# Fitting a minibinder to a Pedobacter protein

A surface that mixes oily side chains with charged ones poses a chemical problem: a binder must cover the former without leaving the latter cut off from water and unpaired. Here that surface spans helices and loops of a bacteriophage CI repressor N-terminal domain-containing protein from Pedobacter.

Target sequence: MVEKIDKTLILNRIKSHYKFKSDVQLAKFFGIAGTTLSNWYVRDTMNYDLVFTKCGELNPNWIVFGEGKPTKGYPNLEDTPFSITEEVLEKIKSAKDMEIARLQELLASHEATIAAQAIAMEAMKKLLDLQGKG

Starting minibinder, 93 residues: MERLLEKALELALDMAQDSEEGKDLARQARKLIKEVRAAKSEKAKKKVEKRGRKVASKVAKQYVKDAADQVRKIERKIERVRNGDYNPNSDDN

Structure prediction before any mutation:
Amino acid sequence: MVEKIDKTLILNRIKSHYKFKSDVQLAKFFGIAGTTLSNWYVRDTMNYDLVFTKCGELNPNWIVFGEGKPTKGYPNLEDTPFSITEEVLEKIKSAKDMEIARLQELLASHEATIAAQAIAMEAMKKLLDLQGKG
Amino acid sequence: MERLLEKALELALDMAQDSEEGKDLARQARKLIKEVRAAKSEKAKKKVEKRGRKVASKVAKQYVKDAADQVRKIERKIERVRNGDYNPNSDDN
Repeated sequence: MVEKIDKTLILNRIKSHYKFKSDVQLAKFFGIAGTTLSNWYVRDTMNYDLVFTKCGELNPNWIVFGEGKPTKGYPNLEDTPFSITEEVLEKIKSAKDMEIARLQELLASHEATIAAQAIAMEAMKKLLDLQGKG
Repeated sequence: MERLLEKALELALDMAQDSEEGKDLARQARKLIKEVRAAKSEKAKKKVEKRGRKVASKVAKQYVKDAADQVRKIERKIERVRNGDYNPNSDDN
């Protein structure tokens, strides 16, 4: 299932997790100007490198997609006595490889659709040109 | 411990293609693998295990962060393709 990624939802999840009550607090947390943060809401954009760096203990899938748990499904490696094992590292690598492959296949499908639409549009334009001349 | 660090090195090398942090983590993992192999006493082994777990934790954290960034980059490209970047200002009327 592909859902629209809404940066406002991402920011709201982050505010809820850290219990910030205002965007002033959120902007201060990120170390950015309030106007910069406002532009993220208005333009539906985001500096992902900054967000993931400041929220390094949060599950990235939860940040972006709201999937899983904020930290329990993705261990907070600094605050728990959780032991990293070879199996855990293998699961992390496998999960990334599978998701990247899925997204690359989806992207290729959409690119093929756009290419087919462009061919159809060019054919239609040629047909219309012939009708206009004749 | 050695197998853990070898897996951590694999992930760190994957990151190293695009990241100075990945290169540094790979260097740390290689150094610890040598120290694991050289540790003879139980005291030395416990010290190396503690350091090894910290490096493995750093690799895990950084790897997931980098993976999420890669995922988002592809999804933004998908969004642009689905929303269309077509500009009709060259329409020949």

Every verdict on binding below, like every structure, comes from computation rather than measurement. Each trial mutates the working design, the best so far, and is compared with it.

## Trial 1: L4N

Q: What happens when leucine 4, in the binder's first helix, becomes asparagine?

A: L4N is predicted to diminish binding and is dropped. L4 rests against target I84, T85 and L89, whereas the mutant cannot be placed reliably. A polar amide probably suits this largely oily patch poorly.

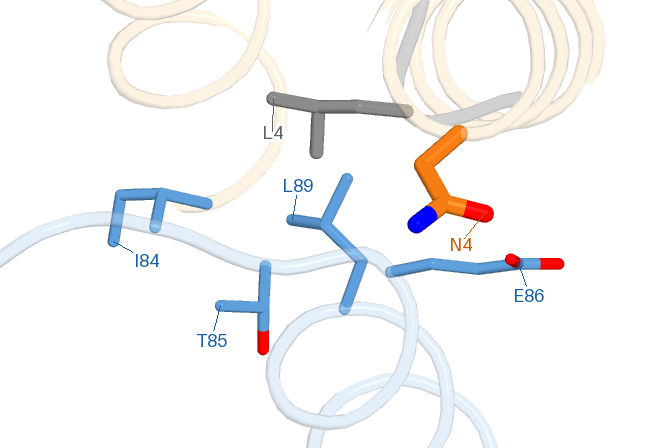
L4N laid onto the earlier pose, with the old side chain gray, the new one orange, and target I84, T85, E86 and L89 blue. Dashes in these pictures mark polar contacts in a single prediction; only those that persist from model to model count as bonds in the text.

## Trial 2: K61F

Q: How does phenylalanine fare in place of lysine 61, in the binder's third helix?

A: Predicted binding is about the same, so K61 stays. The pose shifts, and a salt bridge with target E78 gives way to packing against target F52. The gain may simply offset the loss.

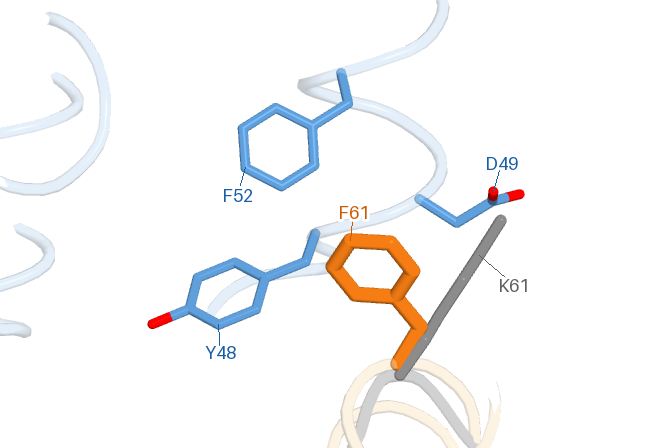
K61F in the new pose, with target Y48, D49 and F52.

## Trial 3: I78R

Q: What does arginine do in place of binder I78, late in the third helix?

A: It is predicted to diminish binding, and I78 is retained. The isoleucine nestles against target L103, L106 and L107; with arginine, no dependable pose emerges. These leucines offer a charge no partner, which likely makes it costly to bury.

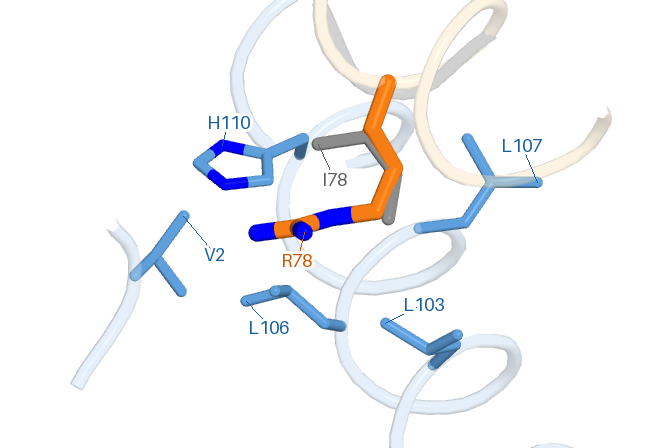
I78R laid onto the earlier pose, near target L103, L106, L107 and H110.

## Trial 4: Y63W

Q: What follows from exchanging aromatic side chains at binder position 63, in the third helix?

A: Y63W is predicted to diminish binding sharply and is discarded. Tyrosine lies against target I92, K93 and K96, but the tryptophan variant's placement is uncertain. The hydrocarbon stems of lysines can cradle a ring, and the larger indole may not fit this cradle.

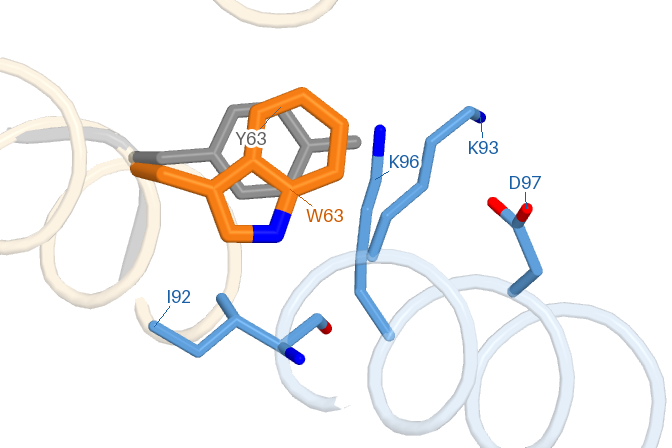
Y63W laid onto the earlier pose, with target I92, K93, K96 and D97.

## Trial 5: E79L

Q: What if glutamate 79, near the end of the binder's third helix, becomes leucine?

A: This mutation is predicted to boost binding and enters the working design. E79 has no consistent partner, while L79 meets target V64, suggesting that a nonpolar side chain suits this spot. As the pose shifts, binder V71 reaches target Y74 and binder R82 forms a salt bridge with target E67, although binder L4 leaves target I84.

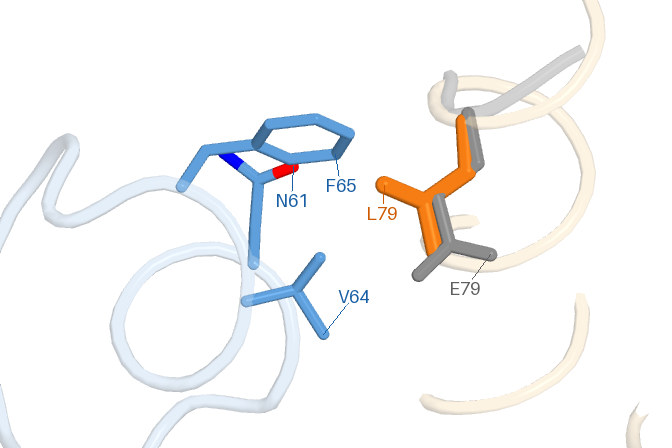
E79L in the new pose, with target N61, V64 and F65.

## Trial 6: L4F

Q: How does an aromatic ring compare with leucine at binder position 4?

A: L4F is predicted to diminish binding, so leucine stays. Phenylalanine keeps target T85 and L89 and adds I84 and E86, yet binder V71 loses target Y74. The local contacts do not explain the decline; perhaps the bulkier ring disturbs the fit farther away.

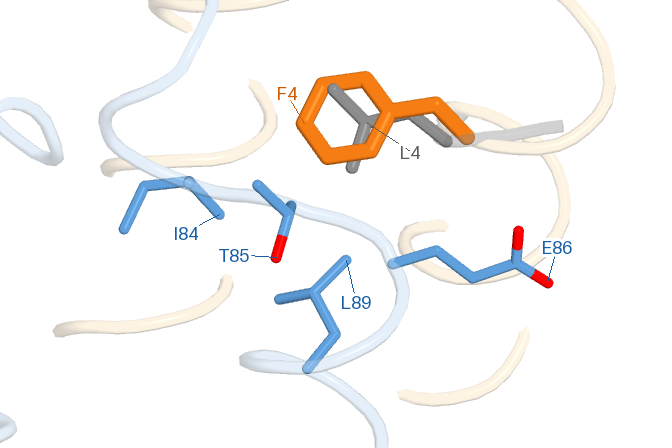
L4F in the new pose, with target I84, T85, E86 and L89.

## Trial 7: L79V

Q: What comes of shortening binder L79 to valine?

A: A boost in binding is predicted, and V79 is carried forward. Where leucine touches only target V64, valine sits among F52, P60, N61, V64 and F65. Binder L4 regains target I84, binder R72 hydrogen-bonds to the backbone of target G56, and binder R76 meets target P60. The smaller side chain plausibly lets the helix settle closer.

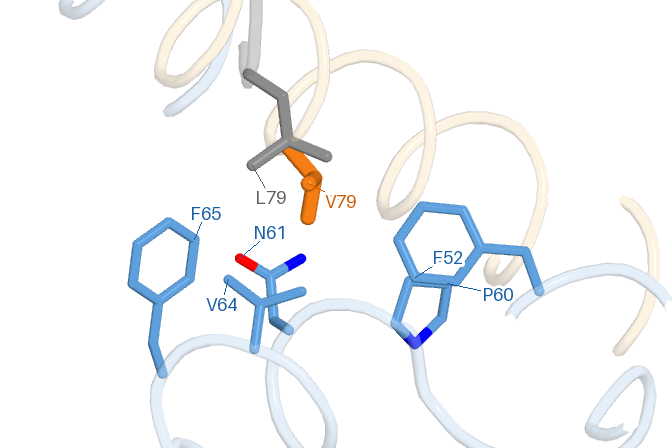
L79V with target F52, P60, N61, V64 and F65.

## Trial 8: V71K

Q: What is the effect of lysine in place of V71, in the binder's third helix?

A: V71K is predicted to diminish binding and is set aside. Valine contacts target K72, E99 and L103. Lysine, in a different pose, lies against target L107 and forms a salt bridge with E111. That ion pair apparently cannot make up for the arrangement it replaces.

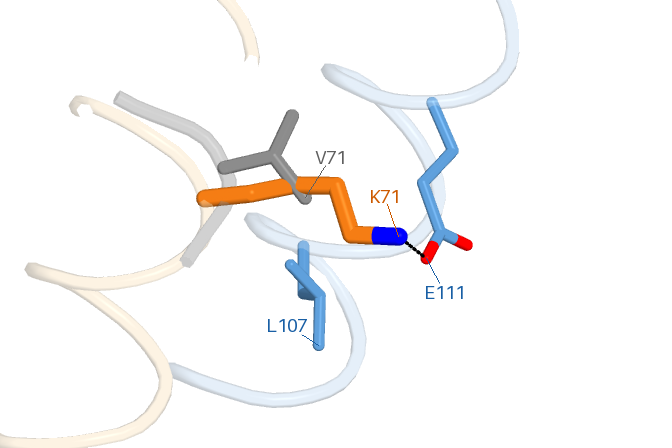
V71K in the new pose, with target L107 and E111.

## Trial 9: E75Q

Q: What happens if E75, in the binder's third helix, becomes a neutral amide?

A: The swap is predicted to diminish binding, so E75 remains. Although close to the like charge of target E99, glutamate forms a salt bridge with target K72, makes a backbone hydrogen bond with N61, and touches N59, P60 and L103. Glutamine only grazes target L107 in a shifted pose. Binder L4 and A60 also lose target I84, and binder K7 loses its bridge to target E90. The negative charge may help hold the helix in register.

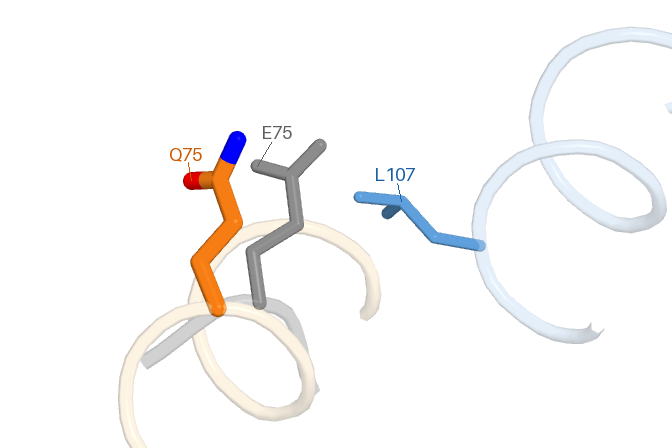
E75Q in the new pose, with target L107.

## Trial 10: E75D

Q: How does the shorter acid, aspartate, fare at binder position 75?

A: E75D leaves predicted binding essentially unchanged, and the working design keeps glutamate. Aspartate still pairs with target K72, hydrogen-bonds to N61 and touches P60 and L103. Binder R76 gains a hydrogen bond to the backbone of target F52, while binder A68 loses target Y74. Together with E75Q, this suggests that charge matters more here than length.

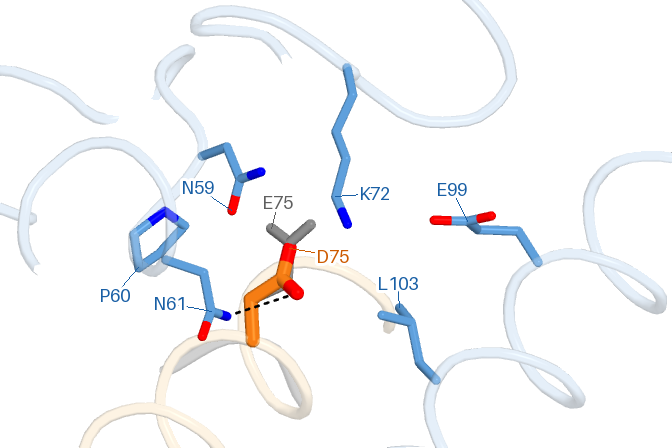
E75D with target N59, P60, N61, K72, E99 and L103.

## Trial 11: A67W

Q: What results when A67, in the binder's third helix, grows into tryptophan?

A: A67W is predicted to boost binding and is adopted. Alanine reaches only target K96; tryptophan also spans Y74, P75, I92 and A95 and hydrogen-bonds to E99. The indole seems to fill space between a target loop and helix while satisfying its ring NH.

Elsewhere, binder S57 and V64 gain target P81 and P75, respectively, and binder R76 bonds to the backbone of target F52. Binder I78 and V79 give up target L103 and F65.

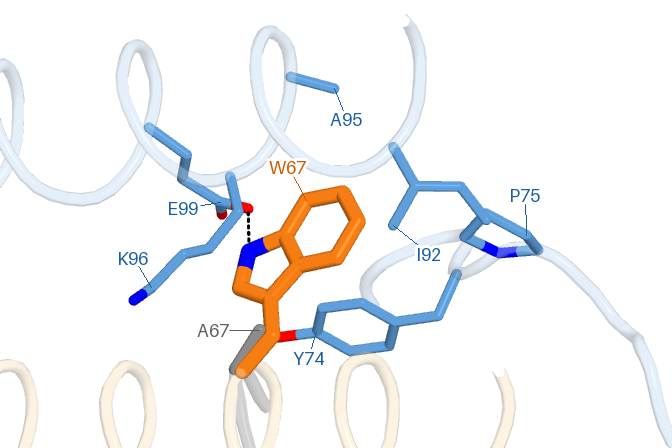
A67W with target Y74, P75, I92, A95, K96 and E99.

## Trial 12: R82D

Q: What does reversing the charge at position 82, at the end of the binder's third helix, do?

A: R82D is predicted to diminish binding and is not kept. Arginine lies against target F65 and H110 and pairs with E67. Aspartate retains only H110, adding a hydrogen bond to it. The pose shifts, and among other changes binder W67 loses target Y74. Losing the charge complementary to target E67 is a likely contributor.

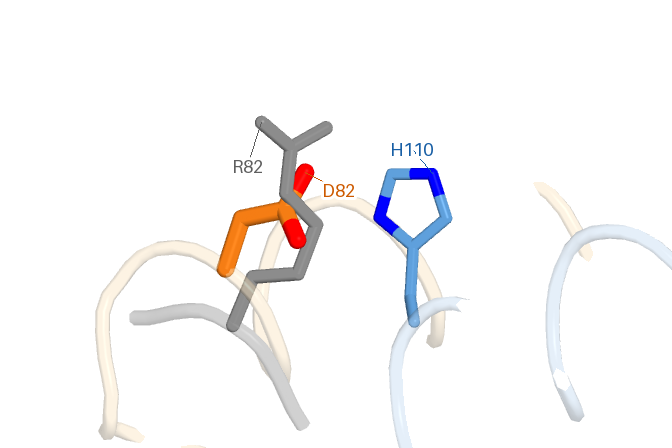
R82D in the new pose, with target H110.

## Trial 13: V71K

Q: With W67 now in the binder, how does lysine fare at position 71?

A: This time it is predicted to diminish binding greatly, and V71 stays. Valine's contacts with target E99 and L103 are replaced by L107 and a salt bridge with E111, again in a different pose. The penalty may be larger because there is now a better fit to lose.

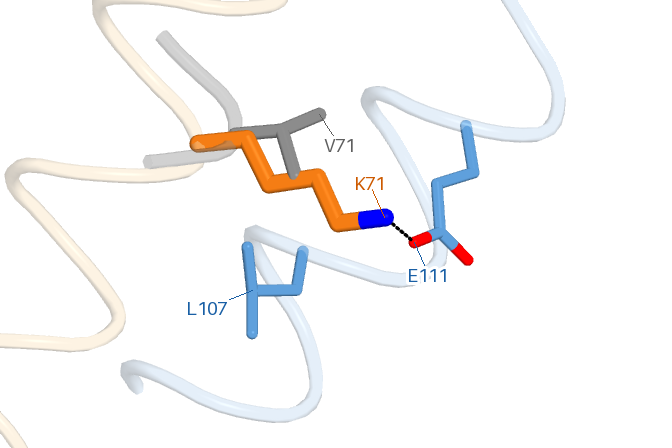
V71K and target L107 and E111, with the old binder laid onto the new pose.

## Trial 14: V79L

Q: What if binder position 79 returns to leucine?

A: Going back is predicted to diminish binding, so valine is retained. Leucine keeps target F52 and V64 and picks up F65, but loses P60 and N61. Despite a new salt bridge from binder R82 to target E3, binder L4, S57 and V64 lose target L89, P81 and P75, respectively. As in trial 7, the compact side chain appears to seat the helix better.

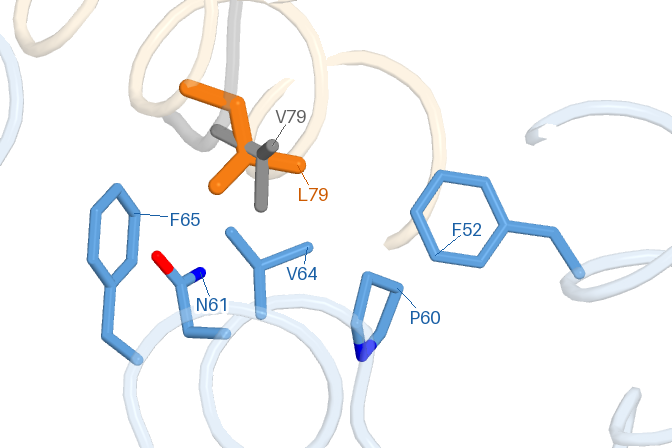
V79L with target F52, P60, N61, V64 and F65.

## Trial 15: R82K

Q: How does lysine compare with arginine at binder position 82?

A: Lysine is predicted to diminish binding, and R82 stays. Both touch target F65 and H110 and pair with E67, so the direct contacts do not explain the difference. Binder V79 regains target F65, but binder R72, E75 and I78 lose contacts with target L58, N59 and N61, respectively. Arginine's longer reach and flat tip may position the helix better against that stretch.

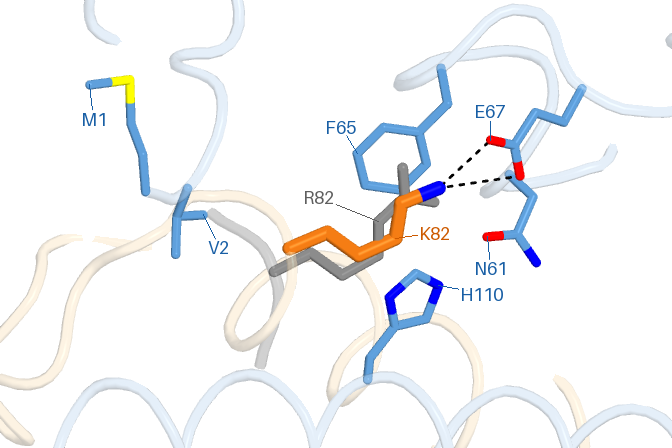
R82K with target residues including N61, F65, E67 and H110.

## Trial 16: R3Y and R76K

Q: What happens when R3Y, in the binder's first helix, is combined with R76K in the third?

A: Together they are predicted to boost binding, and both are kept. R3 forms a salt bridge with target E86, which Y3 merely brushes. K76 preserves the packing against target F52 and P60 but lacks arginine's hydrogen bond to the F52 backbone. Meanwhile, binder R72 gains target P60 and a hydrogen bond to the backbone of C55. The benefit may therefore be indirect, and neither mutation can be credited alone.

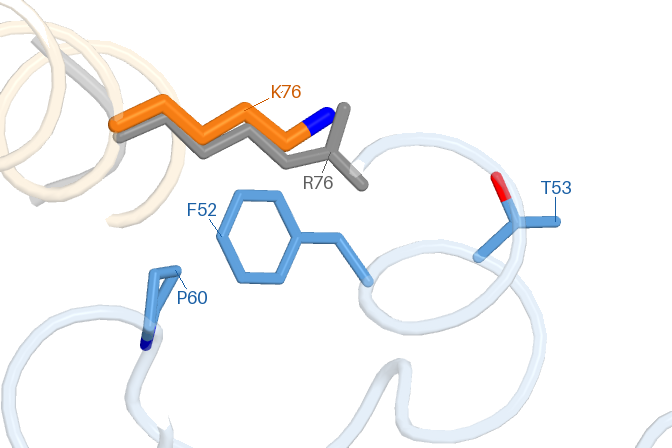
R76K with target F52, T53 and P60.

## The final design

The best design overall carries R3Y, A67W, R76K and E79V. It is predicted to bind far better than the start, with a confidently modelled interface.

Final sequence: MEYLLEKALELALDMAQDSEEGKDLARQARKLIKEVRAAKSEKAKKKVEKRGRKVASKVAKQYVKDWADQVRKIEKKIVRVRNGDYNPNSDDN

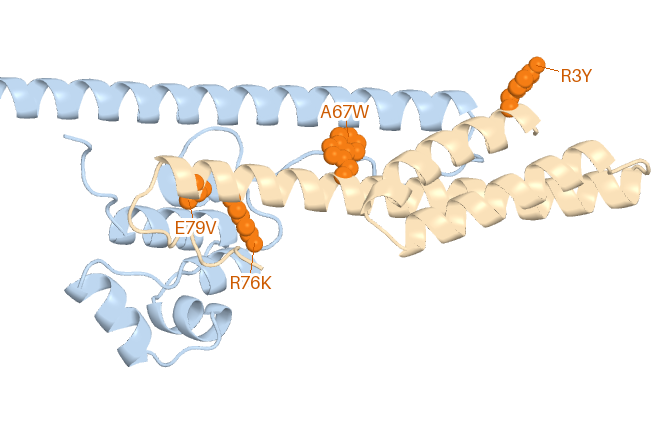
The final complex, with the target pale blue, the binder pale orange and side chains that differ from the start as orange spheres.

## What this target wants from a binder

The predictions favor a largely nonpolar binder face along the target's long helix: L4 and L11 against target L89, Y63 against target I92, and V71, I74 and I78 along the stretch from target I100 to L107. Size preferences are local. Binder position 67 favors a large tryptophan reaching target Y74 and P75, whereas position 79 favors a compact valine beside target F52, P60 and V64.

Around that face, the predictions favor an acid at binder position 75 for target K72, and arginine at binder position 82 for target E67. Binder R72 bonds to the target backbone, and binder K7 and D14 pair with target E90 and K96, though no trial tests these positions.

The changes to avoid, by prediction, are positive charges at binder positions 71 and 78, an amide at 4 or 75, aspartate or lysine at 82, and extra bulk at 4, 63 or 79. A new contact seems worth having chiefly when the rest of the interface stays seated.